Mutating a minibinder against orotate phosphoribosyltransferase

The target is orotate phosphoribosyltransferase from Chloroflexota.

Target sequence: MKNKLNRLIEIAESSGAFKTGDFLLSSGKKSNIYFDGRIISLIPESLDIISNQILDKISSEKANVLAGPTLGADPIIGGTLIKAKEKEIPLRGAIVRKAAKEHGTGNQIEGMIRTTDKVIIVDDTCTTGGSLLMAAKAIENQGCSIVGIICVVDRDEGGRQYIEKAGYKFNSLLKVENYKLIPYV

Starting minibinder: SVRHDGRLLTLQVFYLDRRGRRQEAQFTVRDLDEARRIVDALERAGNRVKGAFAFDLDDDDFWIILIVAR

Predicted complex (target, then binder):
Amino acid sequence: MKNKLNRLIEIAESSGAFKTGDFLLSSGKKSNIYFDGRIISLIPESLDIISNQILDKISSEKANVLAGPTLGADPIIGGTLIKAKEKEIPLRGAIVRKAAKEHGTGNQIEGMIRTTDKVIIVDDTCTTGGSLLMAAKAIENQGCSIVGIICVVDRDEGGRQYIEKAGYKFNSLLKVENYKLIPYV
Amino acid sequence: SVRHDGRLLTLQVFYLDRRGRRQEAQFTVRDLDEARRIVDALERAGNRVKGAFAFDLDDDDFWIILIVAR
């Protein structure tokens, strides 16, 4: 396990971003997991860790755009752009709005993207995969290549399986397993 | 069926038209049955649906994946 990911887990727990409830009834019913990724993506130390981890993946996949669905992705994209600038790594950001208005004049994608771009899709959390897959399809519909999808926390709610079945490479920094937040390996 | 009268959903569709051109469309629909009928109609017209997502603009946690294809 990497020391930075363990520190990220500590911040998630101490900030209240990740909580577990003890809801084990005598019948053995499931307990509740609470996670709000926006809490850790808006804390400087955890955003620093997240941004460096995402930038490492960007470099390994040779991506040049980091994109994701608003609002969960927005702080992560901003933090990673600054890290990329500091390290002189070329990177642009794009933000995918949930939907455009009926008039169709609003651009669903904010930022510059080109058909030659290699894009990583990012969000703070993966649950069912719907927002991540919508963002991936919106970017692909502009002619770009999706080289990976990454989240900070995989809640293990089926989203990874949907994403991989759709043919995308999926990664996460952390996952929920046995009511605990652990590094994703 | 609709859980509450007048509760509307947004259907977003990404597709290739008959000429292979990338297209997108949004629809306001009353329920998932209407959303699925629209997707089916697009496909019967010769379009290749690459992604279809139904969601509630007022509920960030409501997402239904209708189609995802590479």

Nothing here is measured: every structure and every effect on binding comes from a computational prediction.

The first variant changes the binder's phenylalanine 14 to aspartate and phenylalanine 55 to lysine. Phe14, on strand 1, rests against the target's Lys137, Ala138 and Asn141, and Phe55, on strand 3, against its Lys98 and Ala99. Given these mutations, the model expects greatly diminished binding, so the starting design remains the current lead. The variant cannot be placed on the target with confidence. Trading aromatic packing for charges probably explains this, though the blame cannot be divided between the mutations.

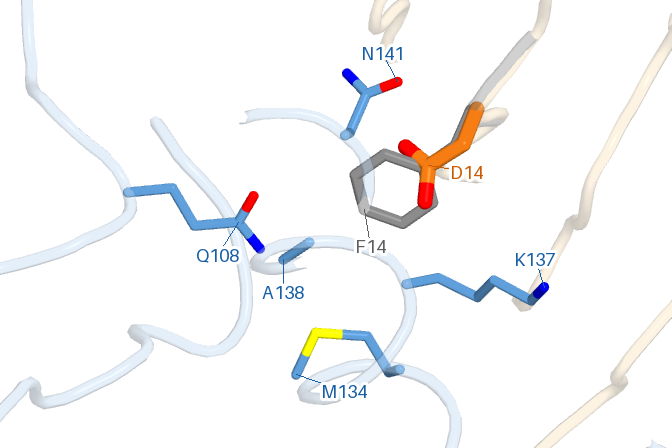
Phenylalanine 14 to aspartate, laid onto the earlier pose, with the old side chain gray, the new one orange and target residues including Lys137, Ala138 and Asn141 blue. Here and below, any dashes link polar atoms that lie close in one sampled model; the text counts only contacts that most of the models share.

Next is isoleucine 67 to glutamate, on strand 4, where Ile67 has no stable contact with the target. The mutation improves predicted binding, and this variant becomes the current lead. Glu67 makes no stable contact either, and the binder's Gln26 loses its hold on target Ala100, so the contacts do not explain the gain.

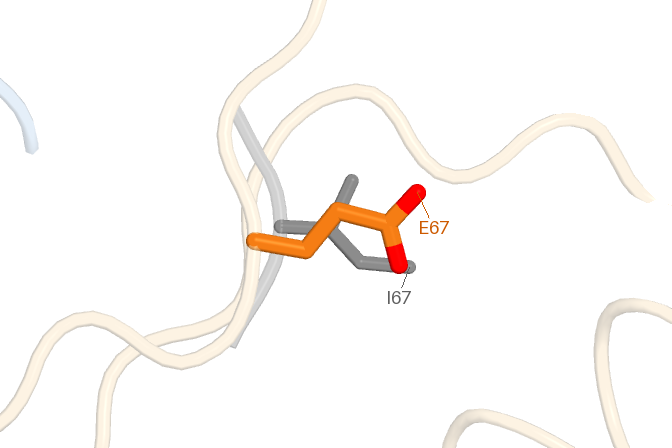
Isoleucine 67 to glutamate, with no target residue near enough to draw.

Aspartate 33 to serine alters a residue on the binder's helix 1 that does not engage the target. The change seems to do essentially nothing for modelled binding and is not kept. Ser33 also stays off the interface. A hydrogen bond appears between binder Asp61 and target Ser26, with no evident benefit.

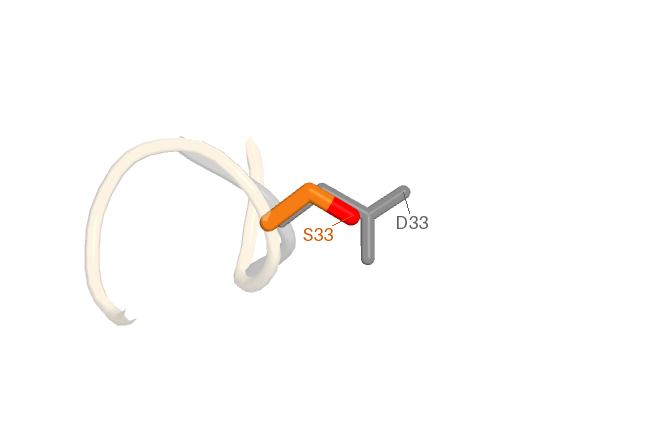
Aspartate 33 to serine, with no target residue in drawing range.

Leucine 32 to threonine, on helix 1, comes together with alanine 54 to valine, on strand 3. Neither original residue holds a contact with the target. With the current lead as the baseline, the pair raises predicted affinity, and both are carried forward. The new residues have no steady partners on the target either. An effect on the binder's own fold is possible, but neither mutation can be credited alone.

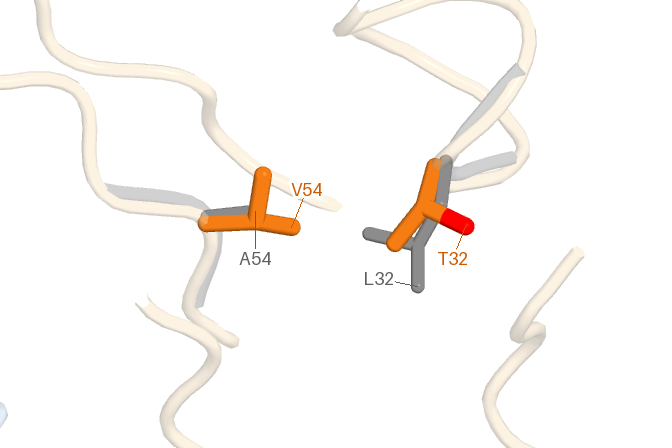
Leucine 32 to threonine and alanine 54 to valine, with no target residue close enough to show.

Glutamine 23 to asparagine shortens a strand 2 residue that, in the current lead, only grazes target Asn141. The computed effect on binding is about null, and the lead stands. Asn23 hydrogen bonds to Asn141 through its own backbone, an interaction that probably depends little on side chain length.

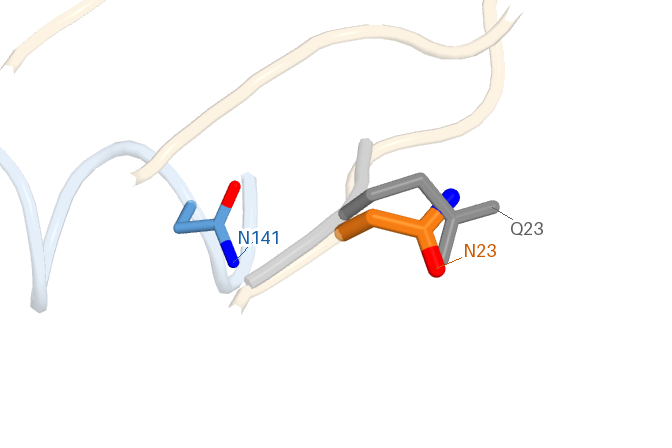
Glutamine 23 to asparagine, beside target Asn141.

Aspartate 59 to tyrosine sits in a binder loop, where Asp59 brushes target Lys98. Given this mutation, the model expects largely unaltered binding, so Asp59 stays. Tyr59 lies against target Ser26 and makes a backbone hydrogen bond to Lys98, while binder Asp60 gains a salt bridge with target Arg38. Binder Arg70, however, leaves target Gly167. The added contacts evidently bring no net advantage.

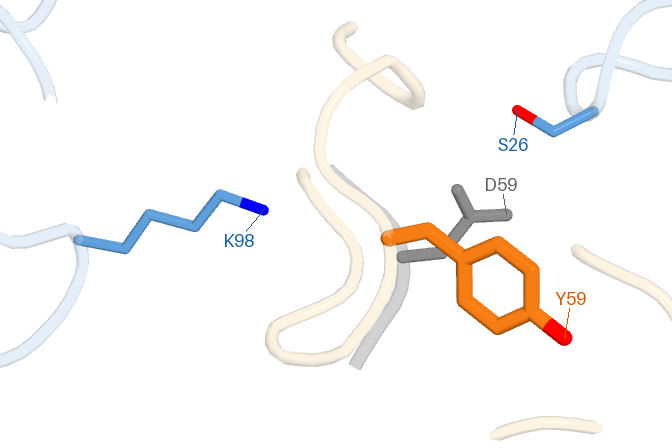
Aspartate 59 to tyrosine, with target Ser26 and Lys98.

Phenylalanine 53 to arginine replaces a strand 3 ring that sits on Leu133, Met134 and Lys137 of a target helix. The mutation sharply weakens predicted binding and is dropped. No reliable bound arrangement emerges. Leucine, methionine and the hydrocarbon stem of lysine make a greasy surface, which likely suits a ring far better than a charged group that must shed water to fit.

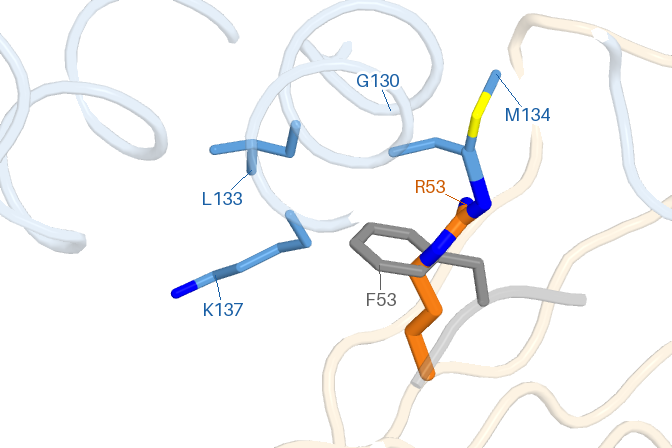
Phenylalanine 53 to arginine, with target Gly130, Leu133, Met134 and Lys137.

Glutamate 24 to serine is on strand 2, where Glu24 makes only glancing contact with target Asn141. The change seems to help in the prediction, and it joins the current lead. Ser24 just skims the target's Thr105, Gln108 and Asn141. Elsewhere, binder Phe14 now reaches target Met134, binder Gln26 hydrogen bonds to the backbone of target Lys98, and binder Leu57 meets target Ala99. A small, neutral side chain may let the surrounding sheet settle more closely.

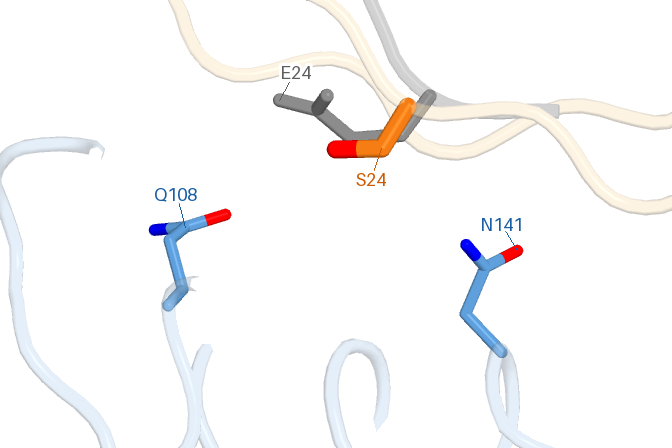
Glutamate 24 to serine, near target Gln108 and Asn141.

Arginine 22 to asparagine changes another strand 2 residue, one that leans on target Asn141. Relative to the current lead, predicted affinity stays about at baseline, and Arg22 is retained. Asn22 still lies against Asn141 and adds a hydrogen bond to its backbone, so arginine's length and charge appear unnecessary here.

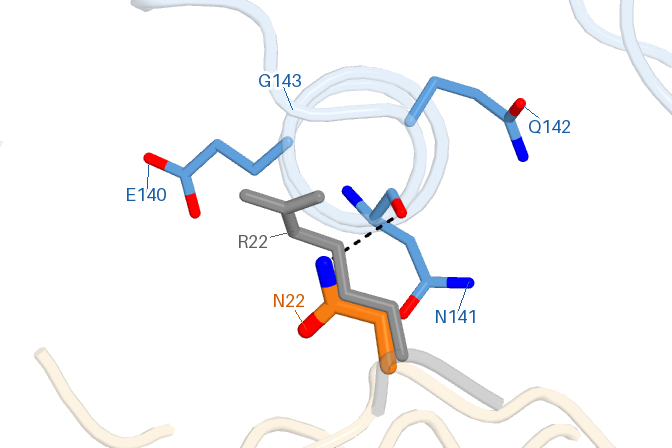
Arginine 22 to asparagine, with target Glu140, Asn141, Gln142 and Gly143.

Tryptophan 63 to isoleucine shrinks a strand 4 residue that spans the target's Lys98, Gly130, Ser131 and Met134. The modelled effect on binding is roughly neutral, and the lead is unchanged. Ile63 keeps only Gly130 and Met134, and binder Asp56 loses its backbone hydrogen bond to Lys98. Nonpolar cover over Gly130 and Met134 may be most of what this position needs.

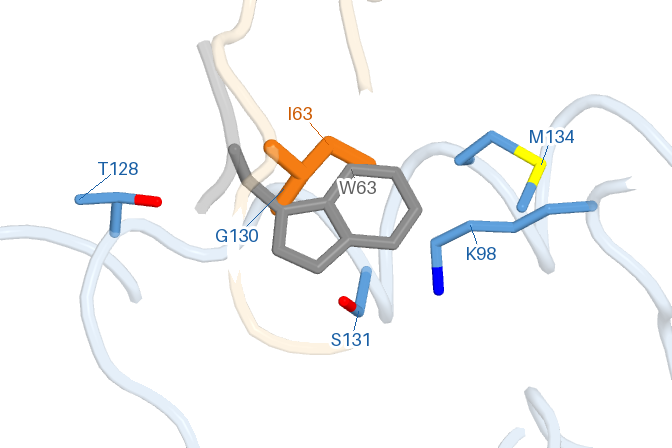
Tryptophan 63 to isoleucine, with target Lys98, Gly130, Ser131 and Met134.

Glutamine 26 to tryptophan swaps out the strand 2 residue that hydrogen bonds to the backbone of target Lys98. The mutation weakens computed binding and is left behind. Trp26 preserves that bond and adds packing against the target's Ala99 and Gln108. But binder Leu57 parts from Lys98, binder Val68 parts from target Tyr162, and binder Ala69 loses its backbone hydrogen bond to target Lys137. The bulky ring may shift the whole binder, gaining local contact at the expense of distant ones.

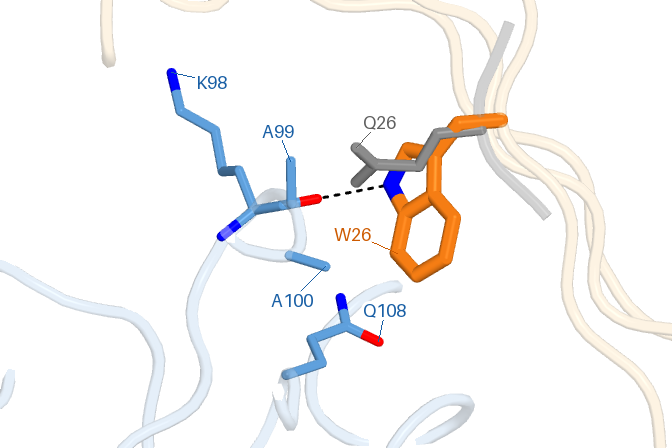
Glutamine 26 to tryptophan, among target Lys98, Ala99, Ala100 and Gln108.

Another variant combines arginine 22 to valine with phenylalanine 53 to aspartate. Arg22 touches target Asn141, and Phe53 covers the target's Leu133, Met134 and Lys137. The combination seems to hurt predicted binding badly, and neither mutation is kept. The model finds no convincing way to seat the binder. Position 53 is the likelier cause, since a charge there was already enough to do this while position 22 accepted asparagine, though valine is not tested alone.

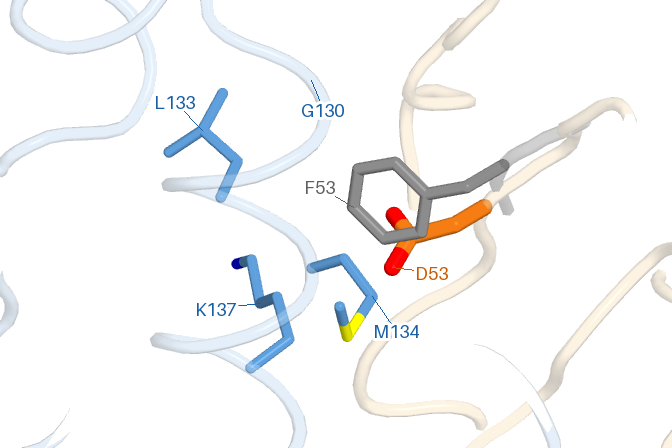
Phenylalanine 53 to aspartate, with target Gly130, Leu133, Met134 and Lys137.

Phenylalanine 55 to isoleucine is paired with valine 68 to alanine. In the current lead, Phe55 lies along target Lys98, and Val68, on strand 4, fits against the target's Leu133 and Tyr162. Against that baseline, the pair lowers predicted affinity and is not adopted. Ile55 still meets Lys98, but Ala68 has no lasting contact. Binder Phe14 loses target Met134, binder Leu57 loses target Ala99, and binder Gln26 moves its hydrogen bond from the backbone of target Lys98 to that of Ala100. Alanine is plausibly too short for its site, although either mutation could contribute.

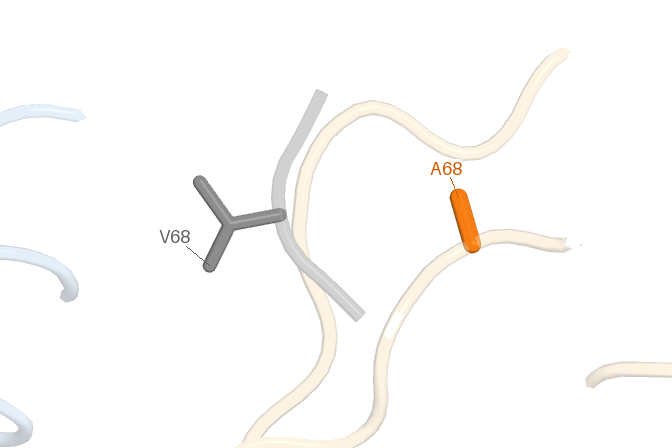
Valine 68 to alanine, with the old binder laid onto the new pose and no target residue near enough to draw.

Tryptophan 63 to phenylalanine returns to the residue covering the target's Lys98, Gly130, Ser131 and Met134. Given this mutation, the model expects much the same binding, so Trp63 remains. Phe63 reaches the same partners, though the backbone hydrogen bond from binder Asp56 to Lys98 again disappears. As with isoleucine, a smaller hydrophobic side chain appears sufficient.

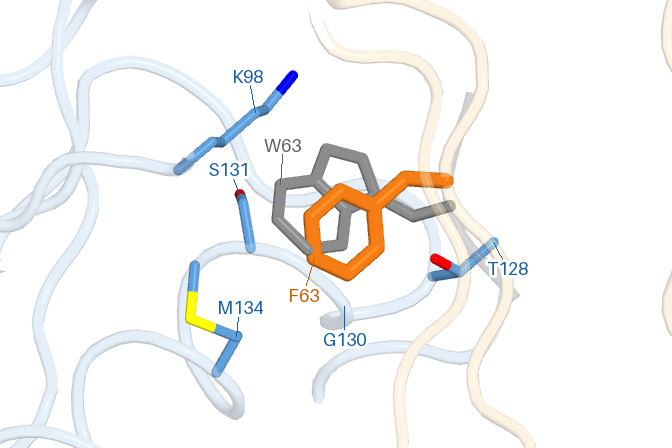
Tryptophan 63 to phenylalanine, with target Lys98, Gly130, Ser131 and Met134.

Arginine 70 to lysine is at the binder's C terminus, where Arg70 hydrogen bonds to the backbone of target Lys165 and rests on target Ala166. The mutation has no appreciable effect on predicted binding and is not carried forward. Lys70 only brushes the target's Lys137, Ala166 and Gly167, suggesting that the arginine's contacts contribute little, as is common at a mobile chain end.

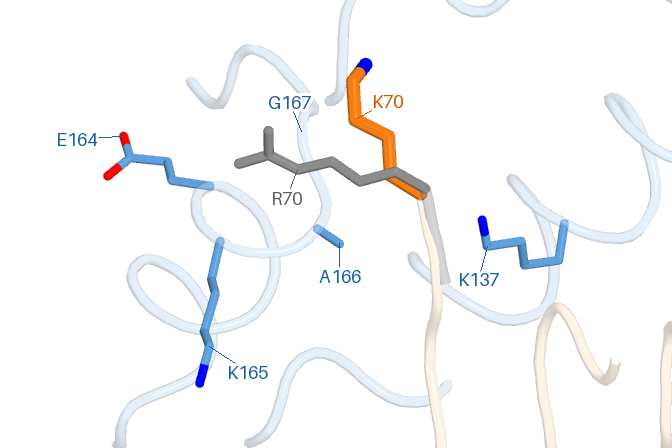
Arginine 70 to lysine, near target Lys137, Lys165, Ala166 and Gly167.

Glutamine 12 to tyrosine comes with aspartate 59 to methionine. Gln12, on strand 1, hydrogen bonds to target Gln108, and Asp59 now does so to target Ser26. The double change seems to hurt modelled binding, so the lead holds. Both bonds give way to packing, Tyr12 against the target's Ala99 and Gln108 and Met59 against Ser26, and the Met59 backbone bonds to target Lys98. Binder Leu57 comes off Lys98 and Ala99, and binder Gln26 again switches to the backbone of target Ala100. Since position 59 tolerated tyrosine in an earlier lead, crowding by Tyr12 is the more plausible cause, but it is not isolated.

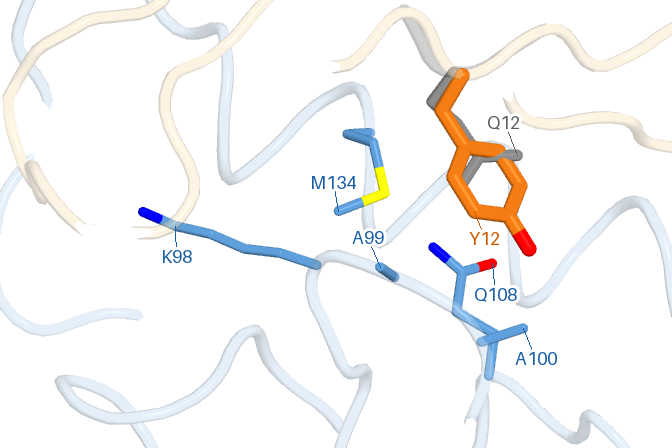
Glutamine 12 to tyrosine, with target residues including Lys98, Ala99 and Gln108.

Isoleucine 65 to serine changes a strand 4 residue nestled against the target's Gly130 and Tyr162. Compared with the current lead, it lowers predicted affinity steeply and is discarded. Ser65 still touches Tyr162 but no longer Gly130. Binder Val68 also loses Tyr162, and the backbone hydrogen bond from binder Ala69 to target Lys137 breaks. Glycine leaves room on a helix surface that isoleucine probably fills, and a small polar replacement may loosen this end of the strand.

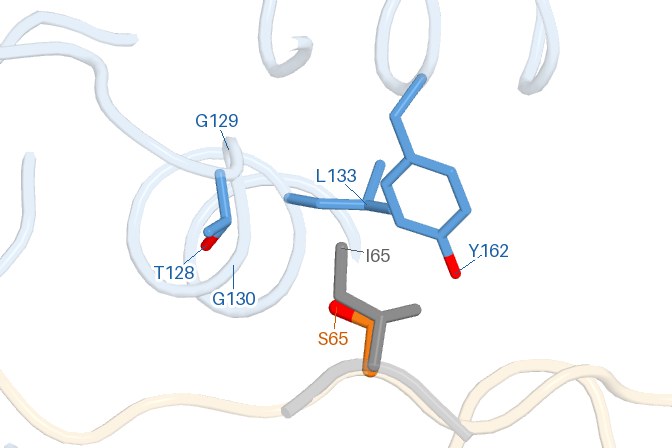
Isoleucine 65 to serine, with target residues including Gly130, Leu133 and Tyr162.

The best design overall carries glutamate 24 to serine, leucine 32 to threonine, alanine 54 to valine and isoleucine 67 to glutamate. It is predicted to bind far better than the start, with a confidently modelled interface.

Final sequence: SVRHDGRLLTLQVFYLDRRGRRQSAQFTVRDTDEARRIVDALERAGNRVKGAFVFDLDDDDFWIILEVAR

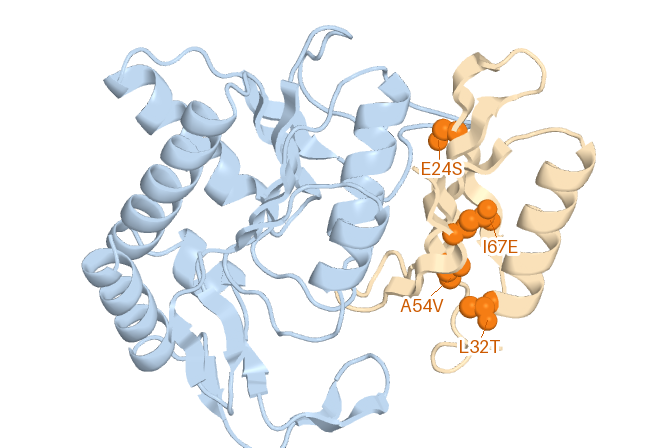
The final complex, with the target pale blue, the binder pale orange and side chains that differ from the start as orange spheres.

The predictions favor a binder that lays hydrophobic side chains along the target helix running through Gly130, Leu133, Met134 and Lys137, and onto nearby Tyr162. Single mutations make the clearest case for the binder's Phe53 and Ile65. Phe14, Val68 and, over target Lys98, Phe55 also look worth keeping, on the evidence of paired mutations. Binder position 63 accepts tryptophan, phenylalanine or isoleucine.

Around that core, the predictions favor modest polar residues on the binder: Gln12 toward target Gln108, Gln26 toward the backbone of target Lys98, and a small serine at 24. Thr32 with Val54, and Glu67, are favored without steady target contact, while positions 22, 23, 33, 59 and 70 tolerate the single mutations tried. What the predictions disfavor is charge in the aromatic core, small side chains at 65 and probably 68, and bulky rings at 26 and probably 12, even where those rings add contacts of their own.